Student: How does an antibody grip a mostly helical surface where acidic and basic side chains sit among hydrophobic patches? The target is the transcriptional activator HlyU, from Pseudomonadota: MFHCIVLDMSKLENTNIKVSSSSLNELQTRAASVAEQLALLSNTNRLLVLCHLLEGEQSVGDLQSQLELSQSALSQHLSKLRDAGMVATRRDRQTIFYRIADPRVQEMMEALYRIYCV

The starting antibody Fv is: VH: QVQLVQSGAEVKKPGASVKVSCKASGYTFTDYYINWVRQAPGQGLEWMGWINPGIGLMNYAQKVQGRVTMTADTSTSTAYMDLRSLRSDDTAVYYCARMGSSSSEPYTRRMDVWGQGTTVTVSS VL: DIVMTQTPLSLSVTPGQPASISCKSSQSLLDREGINELYWYLQKPGQPPQLLIYEASNRASGVPDRFSGSGSGTDFTLKISRVEAEDVGIYYCMQNLLYPLTFGQGTKVEIK

Tutor: It must suit each charge while fitting the patches between them. All structures and binding outcomes here are computed, with nothing measured experimentally. H: and L: mark the antibody's heavy and light chains, each numbered sequentially, and unprefixed residues belong to the target.

Student: Does L:N96S, in the third light-chain loop, sacrifice binding strength?

Tutor: No, predicted strength is preserved. Asparagine only grazes P103, while serine's backbone hydrogen-bonds to R104. That bond brings no evident advantage, so the starting sequence remains the working design.

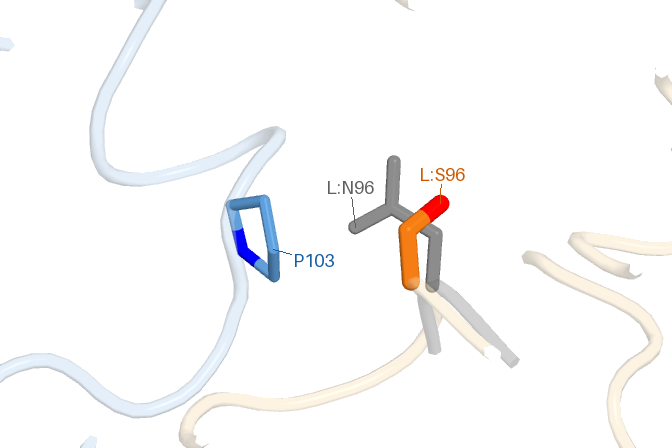
L:N96S beside P103, with the old side chain gray, the new one orange and target residues blue, as in all close-ups. Here and below, any dashes link polar atoms that lie close in one sampled model; the discussion ignores those that don't recur across predictions.

Student: What's the effect of L:Y99I, in the same loop?

Tutor: Negative, and the predicted drop is large. Tyrosine lies against A101, P103 and Q106, and its backbone bonds to that of A101. Isoleucine yields no reliable pose, perhaps because it cannot replace a broad ring.

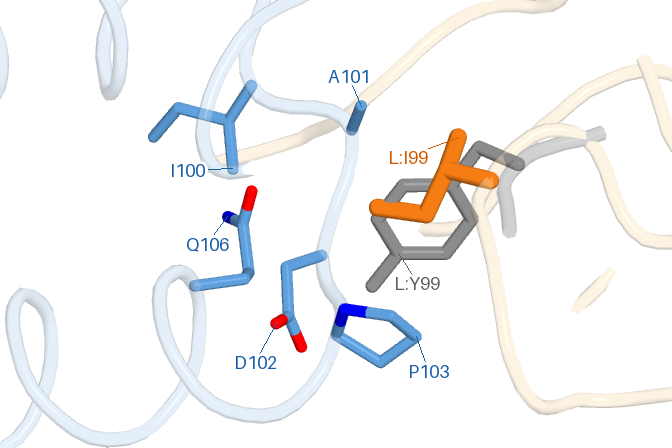
L:Y99I with target residues I100 through P103 and Q106.

Student: If we introduce H:L57Y, in the second heavy-chain loop, should we expect improvement?

Tutor: No, expect a decline. Leucine rests against L54, a hydrophobic pairing. Tyrosine adds a ring and a polar hydroxyl, but its complex is too uncertain to show what goes wrong.

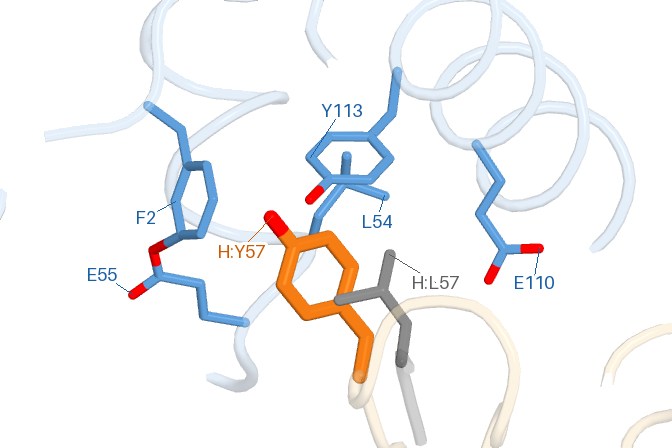
H:L57Y with L54, E55, E110 and Y113.

Student: Is the L:L98I variant worth pursuing?

Tutor: No, it is predicted to bind far worse. Leucine contacts A101, while the isoleucine variant has no dependable placement. Branching nearer the backbone may disturb this loop's fit.

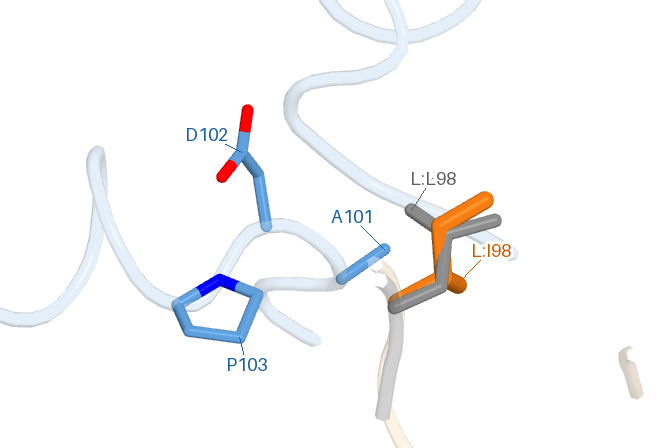
L:L98I with A101, D102 and P103.

Student: Tell me whether H:W50Y affects binding.

Tutor: It seems to: predicted binding weakens greatly. Tryptophan, in the second heavy-chain loop, presses against Q106. Tyrosine leaves the pose unresolved, so I can only infer that the larger ring system provides necessary surface.

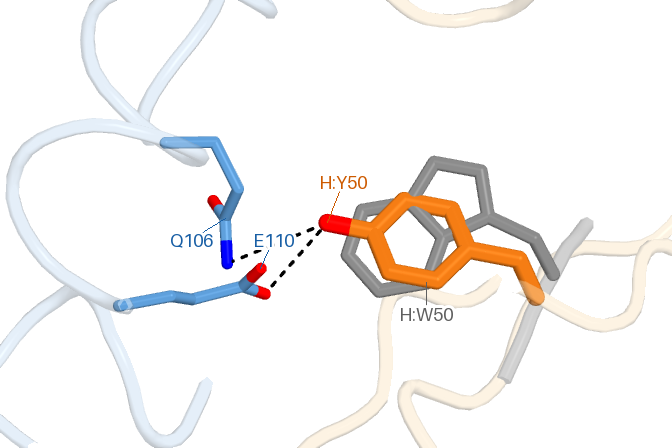
H:W50Y with Q106 and E110.

Student: Does H:Y33W, in the first heavy-chain loop, sacrifice strength?

Tutor: Yes, a great deal in the prediction. Tyrosine lies against E107 and E110 and hydrogen-bonds to E110. Tryptophan gives no trustworthy complex. It is bulkier and lacks the hydroxyl, and either difference could matter.

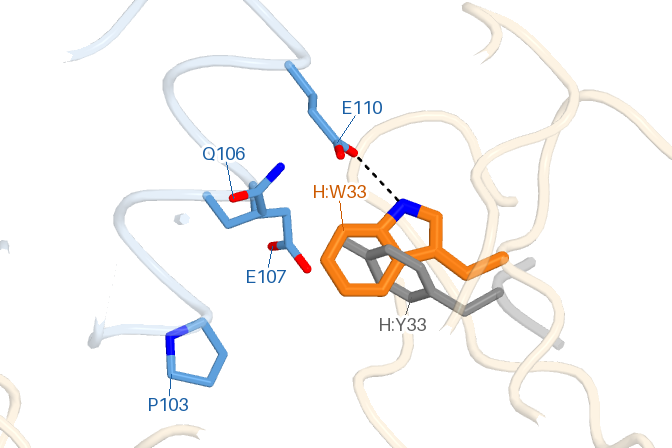
H:Y33W with P103, Q106, E107 and E110.

Student: And the effect of H:S102K, in the third heavy-chain loop?

Tutor: Neutral, as modelled. Serine skims E107, A111 and R114, and lysine skims M1 and E107 without forming a salt bridge. H:S103 loses its bond to R114 and H:Y107 its contacts with E107, at no apparent cost. The working design is still the original.

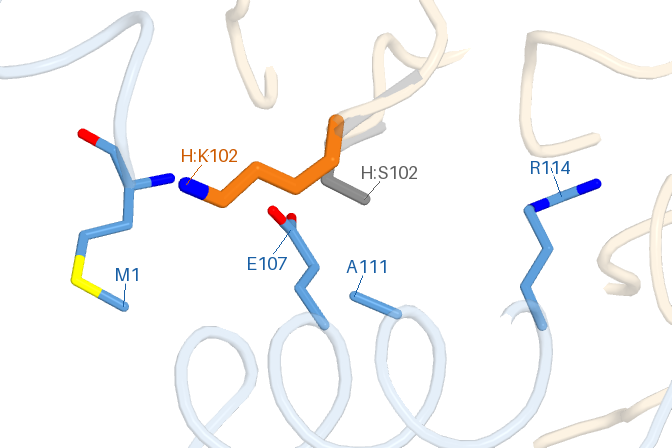
H:S102K with M1, E107, A111 and R114.

Student: With H:M58Q + L:Y99F, should we expect the binder to improve?

Tutor: Yes, improvement is expected, and both edits enter the working design. Methionine has no steady contact, whereas glutamine brushes L54 and Q106. Phenylalanine keeps tyrosine's contacts, adds I100 and D102, and bonds through its backbone to R99. H:W50 also reaches P103, though L:E33 leaves R30. Shedding the hydroxyl may let the ring settle closer, but neither edit is tested alone.

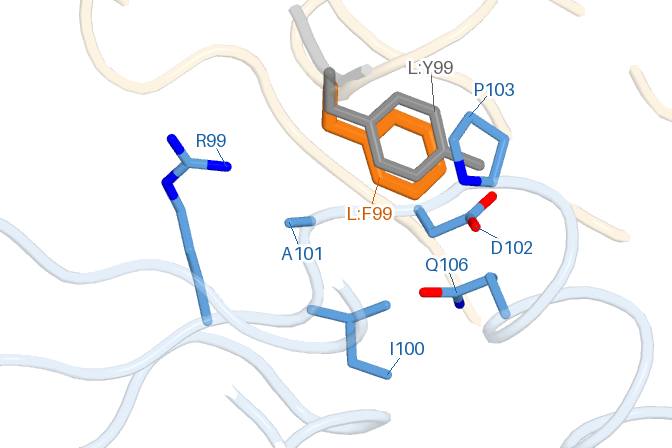
L:Y99F, one edit of the pair, with target residues R99 through P103 and Q106.

Student: Is H:R109A + L:D31Y worth pursuing?

Tutor: Not for binding, which is predicted to stay about level, so neither is kept. Alanine gives up arginine's salt bridge to E107 but removes a positive charge near R104. Tyrosine, in the first light-chain loop, trades aspartate's salt bridge with R104 for packing there and hydrogen bonds to Q37 and D102. Gains and losses may cancel.

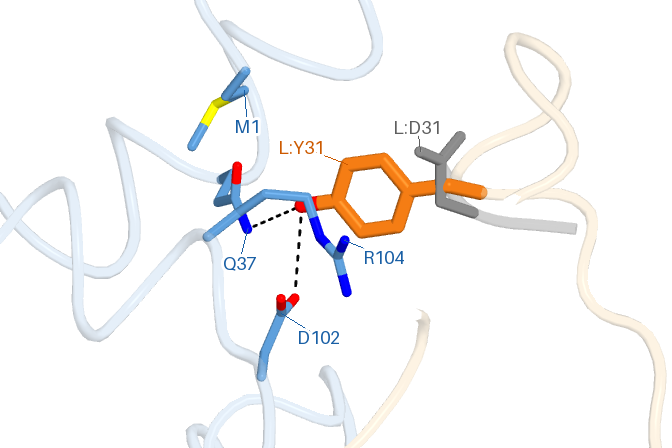
L:D31Y, one edit of the pair, with M1, Q37, D102 and R104.

Student: Tell me whether L:N96D affects binding.

Tutor: It seems to: predicted binding improves, and the edit joins the working design. A faint touch on P103 gives way to a backbone bond to R104. Serine makes that bond without benefit, so aspartate's negative charge near R104 is a likelier explanation. Changes elsewhere may contribute: L:R32 gains a salt bridge with D102 and L:E33 bonds to S33, although L:D31 loses its bridge to R104.

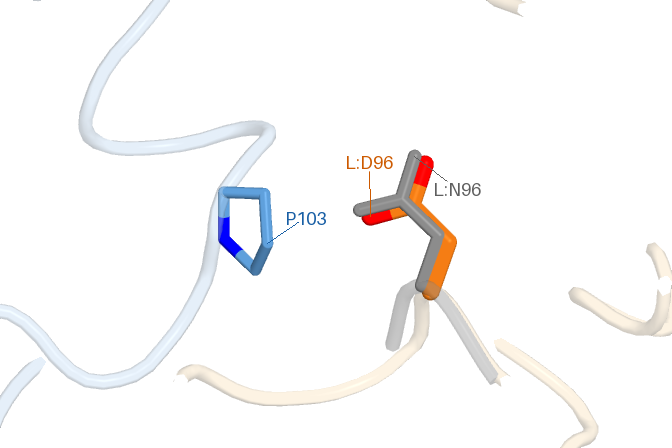
L:N96D beside P103.

Student: Does L:R32M sacrifice binding strength?

Tutor: Yes, the computed loss is large. Arginine, in the first light-chain loop, bonds to S33 through its own backbone, bonds to the backbone of A84, pairs with D102 and lies against Q37. Methionine retains only the Q37 contact. Length without charge or side-chain hydrogen-bond donors appears insufficient.

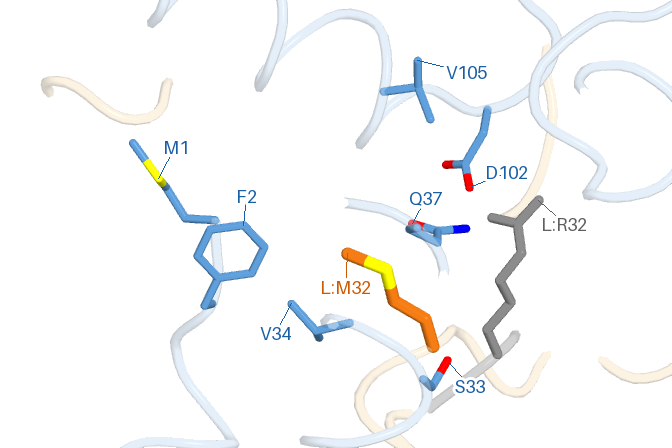
L:R32M with S33, V34, Q37 and D102.

Student: What does H:G100K do to binding?

Tutor: Its predicted effect is neutral, and it is not adopted. Glycine and lysine alike make only marginal contact with E107 from the third heavy-chain loop, and H:S103 loses its bond to R114. Again, a lysine near this glutamate finds no salt bridge.

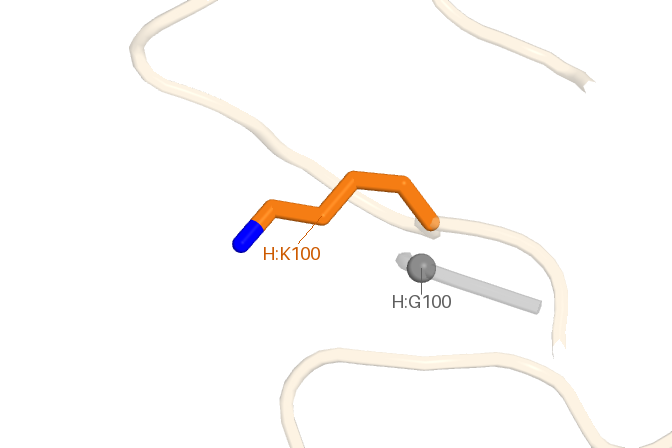
H:G100K, with no target residue close enough to be drawn.

Student: If we introduce H:L57I, should we expect improvement?

Tutor: No, expect no meaningful change. Leucine now contacts both L54 and Y113, and isoleucine does the same. This patch seems indifferent to the branching, and leucine stays.

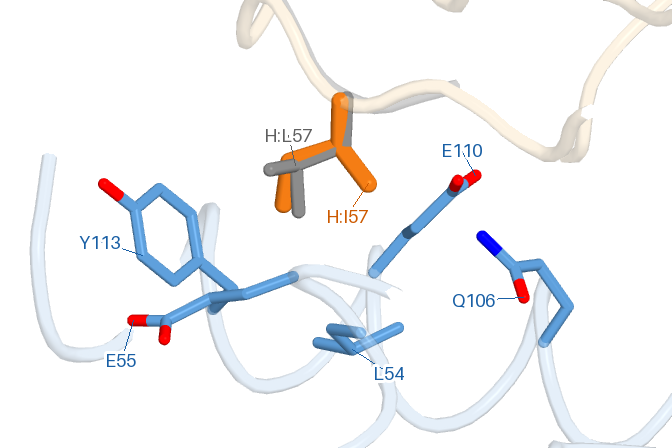
H:L57I with L54, E55, E110 and Y113.

Student: Is the H:Y107G + H:R109K variant worth pursuing?

Tutor: No, modelled binding is far worse. Glycine loses tyrosine's contacts with target histidine H3 and E107, including the hydrogen bond to E107. Lysine loses arginine's salt bridge to E107 yet keeps a positive charge near R104. Losing both holds on E107 while retaining that repulsion is a plausible cause, but the edits cannot be separated.

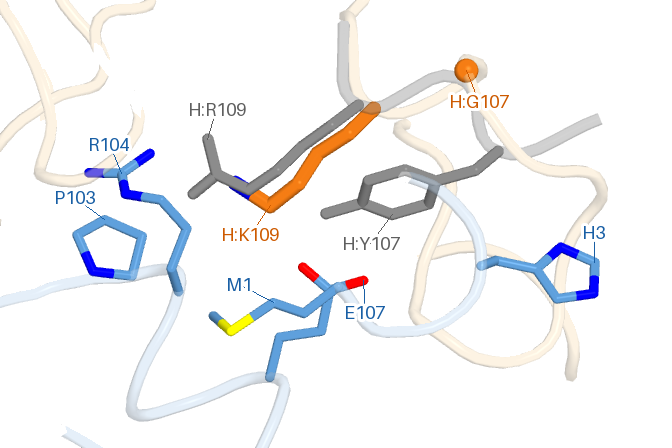
H:Y107G + H:R109K with H3, R104 and E107.

Student: Tell me whether H:Y107F + L:L97I affects binding.

Tutor: It seems to: predicted binding weakens, so the working design stands. Phenylalanine loses the E107 contacts and scarcely reaches H3, while isoleucine keeps leucine's backbone bond to R104. The missing hydroxyl is a suspect, but the H:S102K variant loses the same bond harmlessly, and isoleucine may contribute.

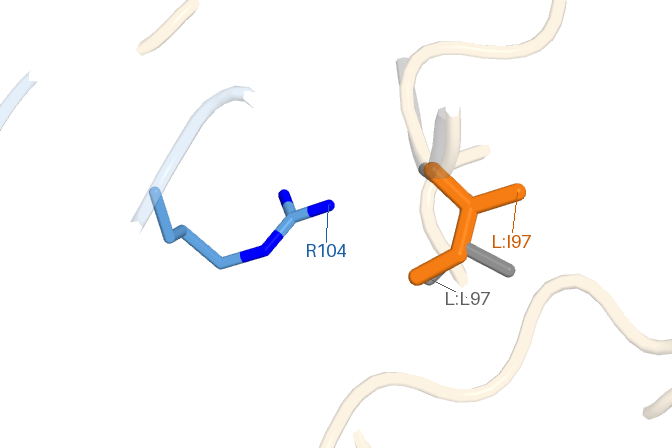
L:L97I, one edit of the pair, beside R104.

Student: Does H:L57F sacrifice strength?

Tutor: No, predicted strength improves, and the working design takes this edit. Phenylalanine keeps leucine's contacts with L54 and Y113 and extends to E55 and E110. A nonpolar ring probably covers the patch more fully. Tyrosine's decline may reflect its hydroxyl, though that edit is made on the starting design.

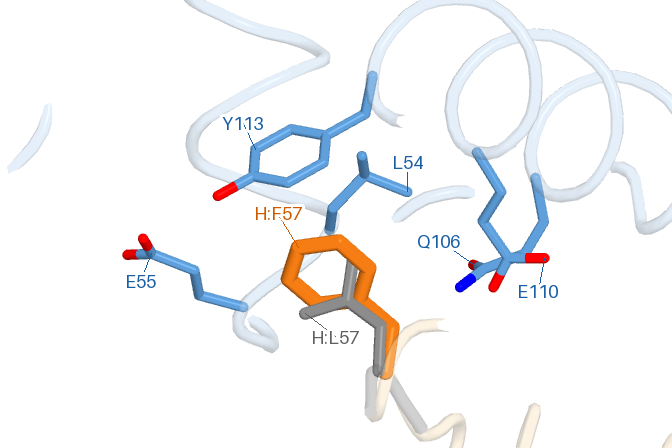
H:L57F with L54, E55, E110 and Y113.

Student: What's the effect of L:F99I?

Tutor: Negative, by a wide predicted margin. Isoleucine keeps the backbone bond with A101 and the packing on A101 and P103, but loses I100, D102, Q106 and the bond to R99. Neighboring L:L98 also loses A101. Isoleucine fares poorly in place of either aromatic residue, suggesting that the ring matters.

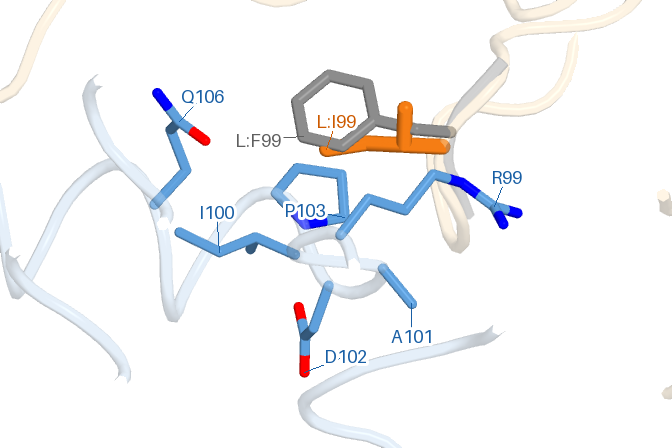
L:F99I with target residues R99 through P103 and Q106.

Student: Which design is best overall?

Tutor: The one carrying H:L57F + H:M58Q + L:N96D + L:Y99F. It is predicted to bind far better than the start, with a confidently modelled interface: VH: QVQLVQSGAEVKKPGASVKVSCKASGYTFTDYYINWVRQAPGQGLEWMGWINPGIGFQNYAQKVQGRVTMTADTSTSTAYMDLRSLRSDDTAVYYCARMGSSSSEPYTRRMDVWGQGTTVTVSS VL: DIVMTQTPLSLSVTPGQPASISCKSSQSLLDREGINELYWYLQKPGQPPQLLIYEASNRASGVPDRFSGSGSGTDFTLKISRVEAEDVGIYYCMQDLLFPLTFGQGTKVEIK

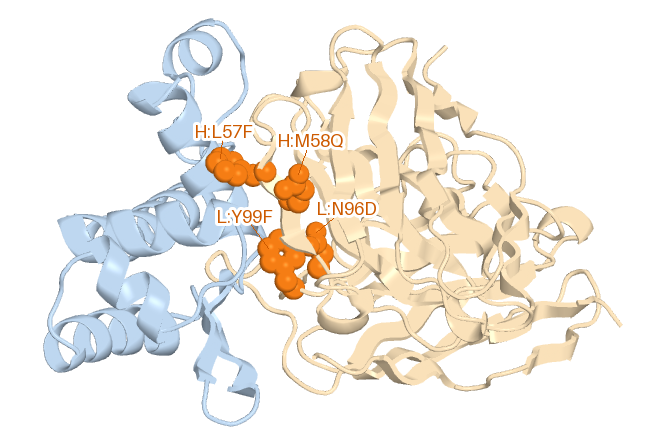
The final complex, with the target pale blue, the binder pale orange and side chains that differ from the start as orange spheres.

Student: So what does this target want from a binder?

Tutor: The predictions favor aromatic rings in specific places: phenylalanine at L:99 across I100 through P103 and Q106, phenylalanine at H:57 over L54 and Y113, H:W50 against P103 and Q106, and H:Y33 bonding to E110. They also favor leucine at L:98 against A101 and, less certainly, H:Y107 beside E107.

Charge seems to help where it suits the local surface, with L:R32 pairing with D102 and aspartate at L:96 near R104. Extra lysines at H:100 or H:102 bring no predicted gain.

The predictions argue against isoleucine at L:98 or L:99, methionine at L:32, tyrosine at H:50 or H:57, tryptophan at H:33, and stripping the E107 contacts from H:107 and H:109 together. Even a swap between similar side chains can be costly on this surface.